# Substitutions in a minibinder against a bacterial MBL fold metallo-hydrolase

The target is a bacterial MBL fold metallo-hydrolase.

Target sequence: MLDELTVTVLAEDSVPYESPLLGQHGVSYWLEAEREGITKRILVDVGQNPEALLFNIEKLAIPLSQTDAIVLTHCHYDHTKGLARVLEAIGKKNVPVIAHPALFRLNFVTDPFFQHVGVMQGDRPEDLRAKGGELVLVSGPLQLMPGLSTTGEVPRVTDFEEVGIALSTLDGNGRVVPDRMPDDLSLAARIKDRGIVLVTGCSHAGIINILRHVAARGEKLEAVIGGLHLVEASDERIEKTVRALAEYSPSLVAAGHCTGFRAQAALYRMLGERFSTMGAGSVFRFA

Starting binder sequence: MALNLKSANLTDEEREAIISSPEYKEFKSEKLEGKDELGREAWLNILRLLLAGASRAVVEANARVFGFSSDDDPELAEILAEAYS

Predicted starting complex, target first:
Amino acid sequence: MLDELTVTVLAEDSVPYESPLLGQHGVSYWLEAEREGITKRILVDVGQNPEALLFNIEKLAIPLSQTDAIVLTHCHYDHTKGLARVLEAIGKKNVPVIAHPALFRLNFVTDPFFQHVGVMQGDRPEDLRAKGGELVLVSGPLQLMPGLSTTGEVPRVTDFEEVGIALSTLDGNGRVVPDRMPDDLSLAARIKDRGIVLVTGCSHAGIINILRHVAARGEKLEAVIGGLHLVEASDERIEKTVRALAEYSPSLVAAGHCTGFRAQAALYRMLGERFSTMGAGSVFRFA
Amino acid sequence: MALNLKSANLTDEEREAIISSPEYKEFKSEKLEGKDELGREAWLNILRLLLAGASRAVVEANARVFGFSSDDDPELAEILAEAYS
């Protein structure tokens, strides 16, 4: 179990009132996890505009050159675009870039027209390796340290959760098929005397599916931080999600990015002071 | 069981075939035998990194976070020597 976790939002669609930081459509988190005097520094996603991300990193005095690993929560460009540029700024060799094996697949929308929305040119495996990245592609959970783990591929067990976007990919025969987003990963931090802190990108796997997976032993949920992908969800999906989240009795739900205003309003109504928005520069501490 | 961990260039199909195999399951069970919870977590992580084709540097760095070093653990030294020979 961790002794302490700090989550700093480096990139988000919004900035707090009077903030000097830059917003972008995309997310990035800086995690500092500490156990028994050992600190690990994890970069989770990189947004889509690396110059805005690097501006915020400098303003926040984030020690980017001390990055121990990078986790990509899924393939979408608003989480992965500019990673090669960020690796260049880190300036290290053998920086683990942890993701699902399906990360680099073709992922696209067809309505109103074809648009690739997965990992862009300039951030492909060879580009990342050229800048010191070492791809670590695993479908199962991976521990970054005792008490901090990726979720691995999340089982889909709820009857009301879906990816939230009509996405397509190619199968092994080159046929267009629905993309179920098998690469959607989150991070679970287990904090001594507090419980689980879940850090998520967009929760395309379904936030309740993710929680059932990480809290399967009945562990206490301390916090959820990230996007819940409810921006285009029905009122029914929003209500079911918010009620199921409330049943975990979290101390904090900090939701933004792809969550959407209607879902944020429903979360605030249900959770009151336990709900927070998140924006570039937001900081959440657990000790 | 002889698990071939030399293949840093495993395809996704080859990797999944290994993970599903009875031979790997037996090998994993042997590495976990007699270990406490932290040791089991460390060894599961080591095996996952090896199968993912991670470099020796990445595997060793991750092991050290769990309190293991190939300098002090002959079992770790043996598997790394086999994997990266």

All structures and effects on binding are computed by a structure prediction model, not measured.

## V65Y

What happens when V65, on the binder's helix 4, becomes tyrosine?

Prediction: The mutant is more likely to bind, by the model, and becomes the running best. Tyrosine keeps valine's contacts with target K40 and M145, reaches I38 and hydrogen-bonds to D68, so its length and hydroxyl probably both help. Binder A57 and V58 also gain contact with target N94.

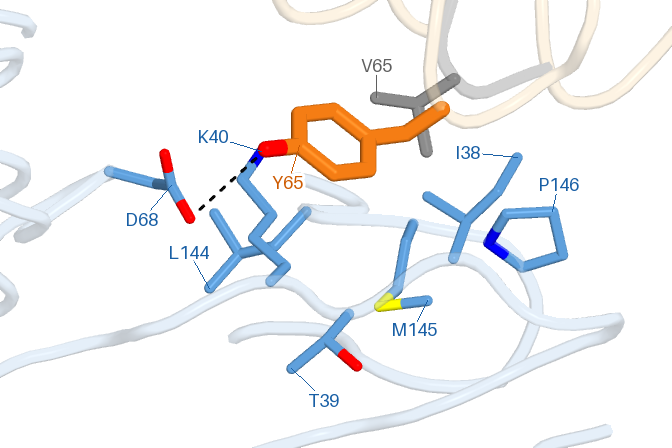
V65Y beside target I38, K40, D68 and M145, with the old side chain gray, the new one orange and target residues blue. Each close-up shows one of several predicted models, with close polar atoms joined by dashes; a bond that most other predictions lack is treated as absent in the text.

## E41G, A52E, A54F and S55D

How does the binder take E41G and A52E in helix 3, with A54F and S55D in the following loop?

Prediction: It is far inferior by the score, and the model cannot place it reliably. Glycine removes the side chain that met target Q143, and aspartate may repel target E134, serine's hydrogen-bond partner. Neither effect is isolated.

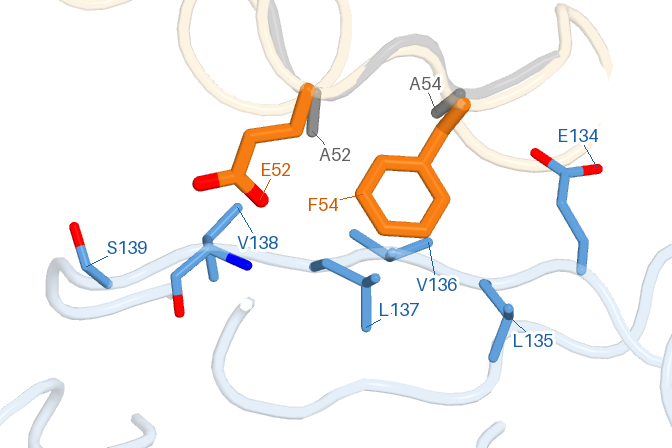
A54F and A52E, laid onto the earlier pose, near target E134 through S139.

## D12F, A52Y, A54R and V58K

What comes of larger side chains through D12F, A52Y, A54R and V58K?

Prediction: Affinity is expected to fall sharply, with no dependable docking. Binder V58 lay against target N94, P96 and E134, where a long, charged lysine may fit poorly, though any of the substitutions could be responsible.

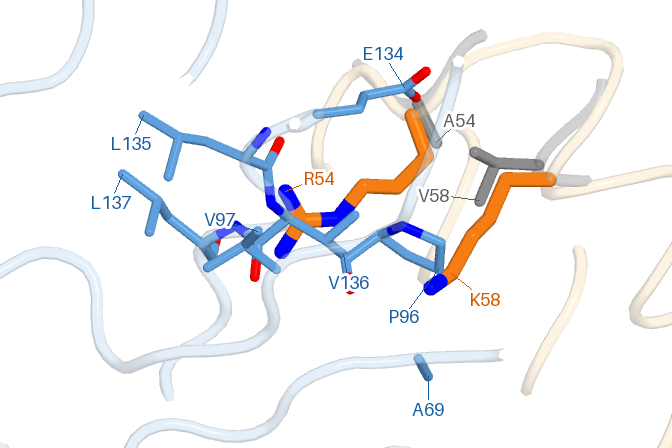
V58K and A54R, overlaid on the earlier pose, near target P96 and E134.

## R15E, A57Q, N62Y and A83V

Where do R15E, A57Q, N62Y and A83V, spread over three helices, leave the design?

Prediction: It is much less likely to bind, by the model, and its placement is uncertain. Binder N62 hydrogen-bonded to the backbone of target Q143, and tyrosine may be too bulky to take its place.

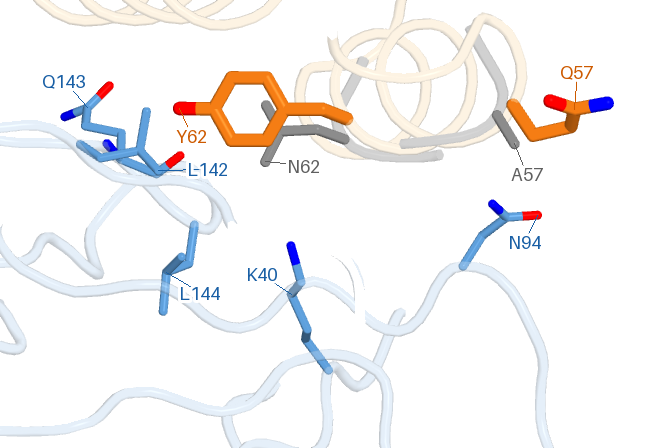
N62Y and A57Q, laid onto the earlier pose, near target K40, N94 and Q143.

## E41G, S55D, Y65E and F66L

What if E41G and S55D accompany Y65E and F66L in helix 4?

Prediction: The mutant is far inferior by the score, with no trustworthy bound arrangement. The binder gives up both aromatic rings that touched target M145, and its new acidic side chains may repel target D68 and E134.

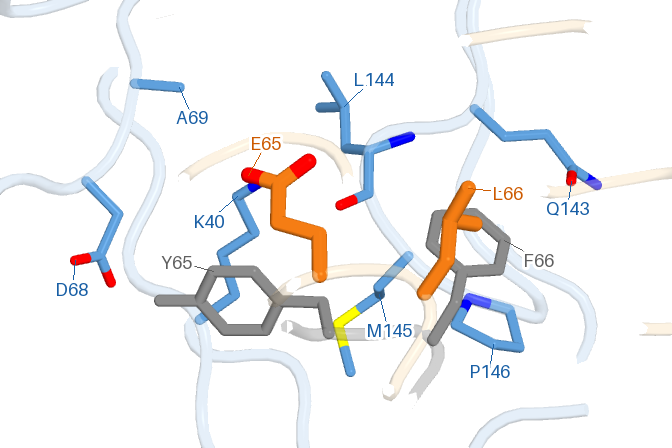
Y65E and F66L, overlaid on the earlier pose, near target D68, M145 and P146.

## L38Q

Does L38Q, alone in helix 3, help or hurt?

Prediction: It is expected to reduce affinity. Leucine rested against target P146, whereas glutamine only grazes P146 and R35. A polar amide is probably a poorer partner for proline's nonpolar ring.

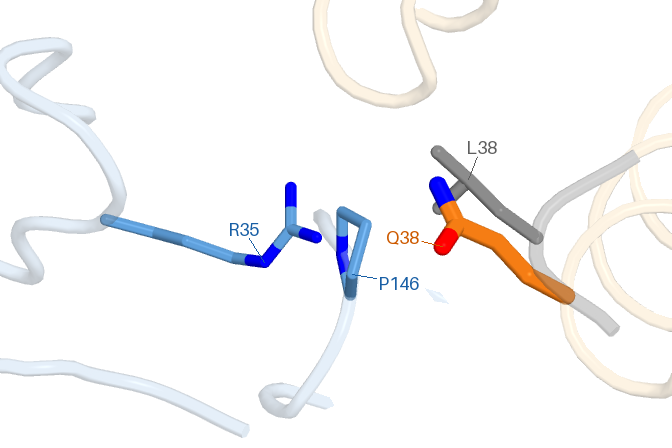
L38Q beside target R35 and P146.

## V58M and Y65R

How do V58M and Y65R fare together in helix 4?

Prediction: Binding is far less likely, by the model, which finds no convincing placement. Arginine might pair with target D68, but it brings positive charge near target K40 and removes the ring that met I38 and M145. Methionine's share is unknown.

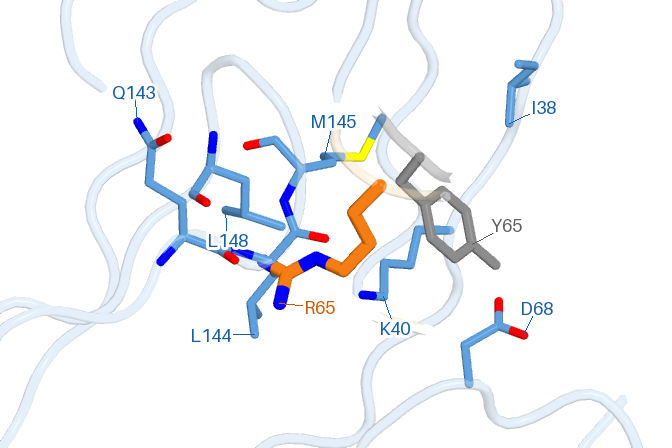
Y65R, laid onto the earlier pose, near target I38, K40, D68 and M145.

## S7G

What does S7G do in a loop near the binder's N terminus?

Prediction: The mutant is about level by the score. Neither serine nor glycine holds a steady contact with the target, which may be why. The running best still carries only V65Y.

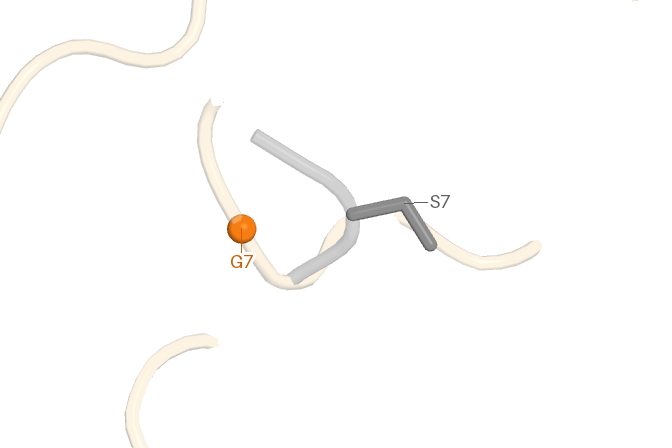
S7G, with no target residue close enough to draw.

## L38Q, N45Y, A52L and F66Y

What follows from L38Q, N45Y and A52L in helix 3, plus F66Y?

Prediction: The set is expected to reduce affinity greatly, and the binding geometry is unresolved. L38Q was already unfavorable alone. N45Y also removes the amide that hydrogen-bonded to the backbone of target Q143, a plausible further cost.

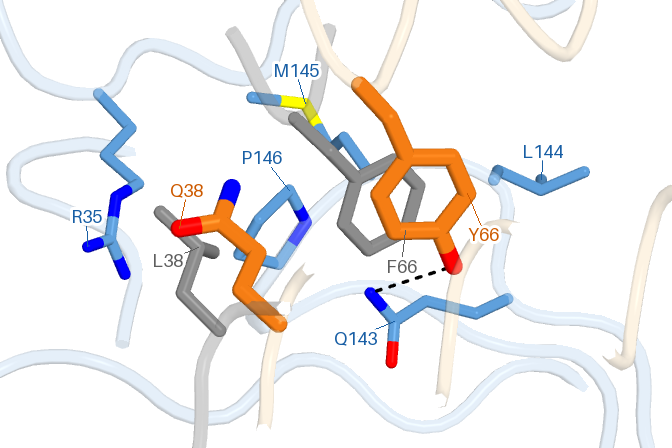
F66Y and L38Q near target R35, Q143, M145 and P146.

## D12M and A57I

How does the design respond to D12M in helix 1 and A57I in helix 4?

Prediction: It is superior by the score, and both substitutions join the running best. Methionine keeps the contact with target P101, isoleucine keeps that with target N94, and binder E16 gains a hydrogen bond to target S139. More nonpolar surface may improve the fit, but neither substitution is tested alone.

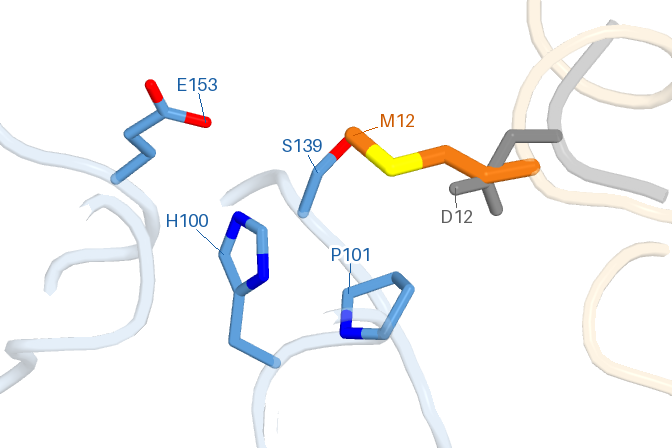
D12M near target H100, P101 and S139.

## L3I, S7G, L38I and L49M

What about L3I and S7G near the N terminus, with L38I and L49M in helix 3?

Prediction: Together they are expected to enhance affinity, and all are carried forward. Methionine retains leucine's contact with target L142. Binder N45 gains target L142 and binder F66 gains target L144, while the bond from binder E16 to target S139 disappears. Binder I38 only brushes target R35 and P146, as glutamine did, so its contacts do not explain the gain.

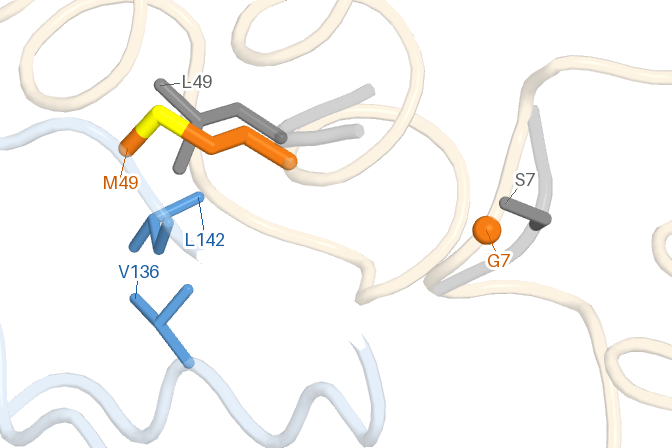
L49M and S7G, with target V136 and L142.

## M12S, N45Y, V58H and Y65D

What is the effect of combining M12S, N45Y, V58H and Y65D?

Prediction: The mutant is much less likely to bind, by the model, and cannot be positioned with confidence. Every replaced residue touched the target. Aspartate at binder position 65 may be especially costly, trading a hydrogen bond to target D68 for a like charge.

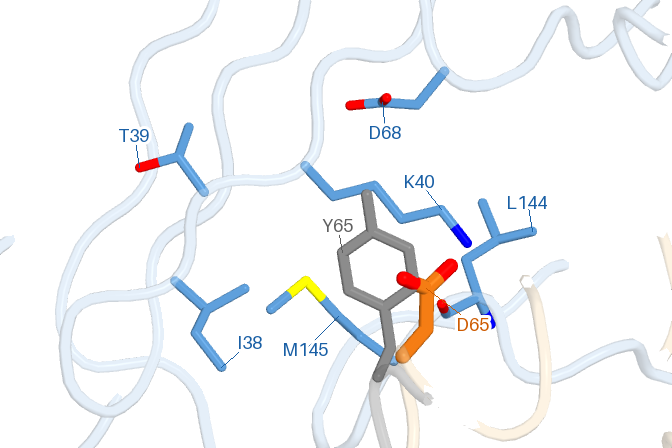
Y65D, overlaid on the earlier pose, near target K40, D68 and M145.

## N62W

Which way does N62W, in helix 4, move the design?

Prediction: It is far inferior by the score. In the running best, asparagine only skims target K40, Q143 and L144. Tryptophan presses against target A69, P96, I98 and L142 through L144, and hydrogen-bonds to the Q143 backbone. However, binder R48 loses its packing against target P141, and binder F66 loses target L144. The large ring may gain its contacts by disturbing the surrounding fit.

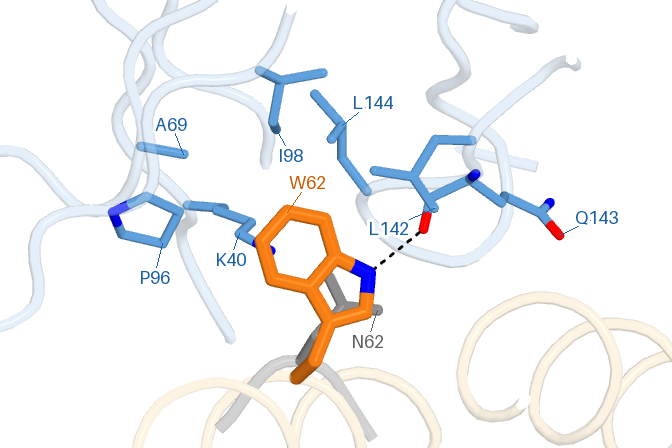
N62W among target A69, P96, I98 and L142 through L144.

## E41K

What does reversing a charge in helix 3 with E41K do?

Prediction: It is expected to reduce affinity steeply, leaving no reliable model of the complex. Glutamate lay against target Q143. Charge may matter here, although contact with a neutral glutamine does not explain so large a loss.

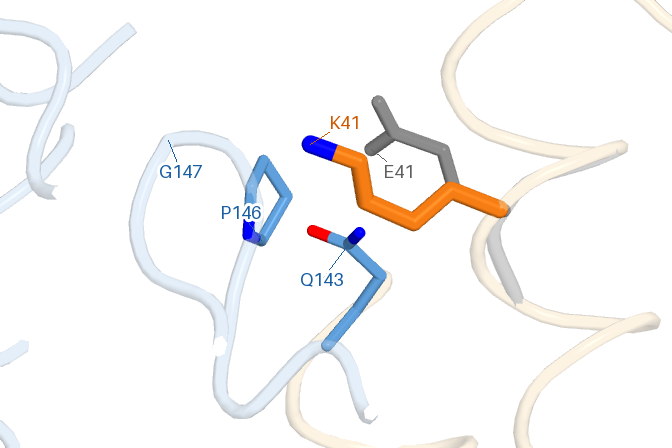
E41K, laid onto the earlier pose, near target Q143, P146 and G147.

## The final design and what the target wants

The overall best carries L3I, S7G, D12M, L38I, L49M, A57I and V65Y. It is far superior to the start by the score, with a confidently predicted interface.

Final binder sequence: MAINLKGANLTMEEREAIISSPEYKEFKSEKLEGKDEIGREAWLNILRMLLAGASRIVVEANARYFGFSSDDDPELAEILAEAYS

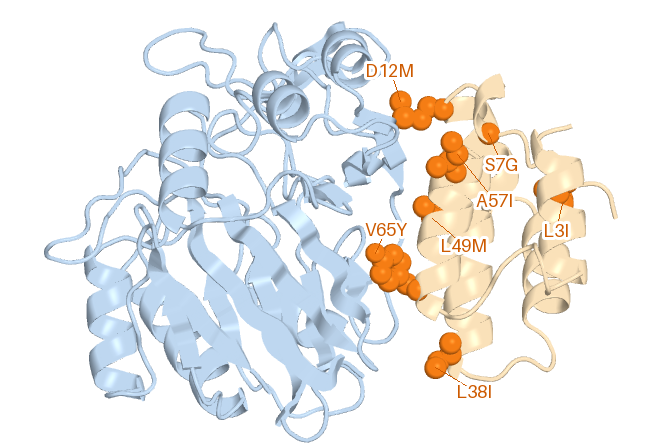
The final complex, with the target pale blue, the binder pale orange and side chains that differ from the start as orange spheres.

The predictions favor a binder that covers the target loop from P141 to P146. Binder N45 and R48 hydrogen-bond to its backbone, while binder E41, M49 and F66 lie against it. The clearest single gain is tyrosine at binder position 65, with a ring for target I38, K40 and M145 and a hydroxyl for D68.

Elsewhere, the favored design keeps a small, polar S55 bonded to target E134. It sets nonpolar side chains at binder positions 12, 57 and 58 against target P101, N94 and P96, respectively.

The predictions argue against glutamine at binder position 38, lysine at 41 and tryptophan at 62. With less certainty, since these substitutions come only in groups, they also disfavor charge at 65, aspartate at 55, tyrosine at 45 and larger side chains at 52, 54 and 58.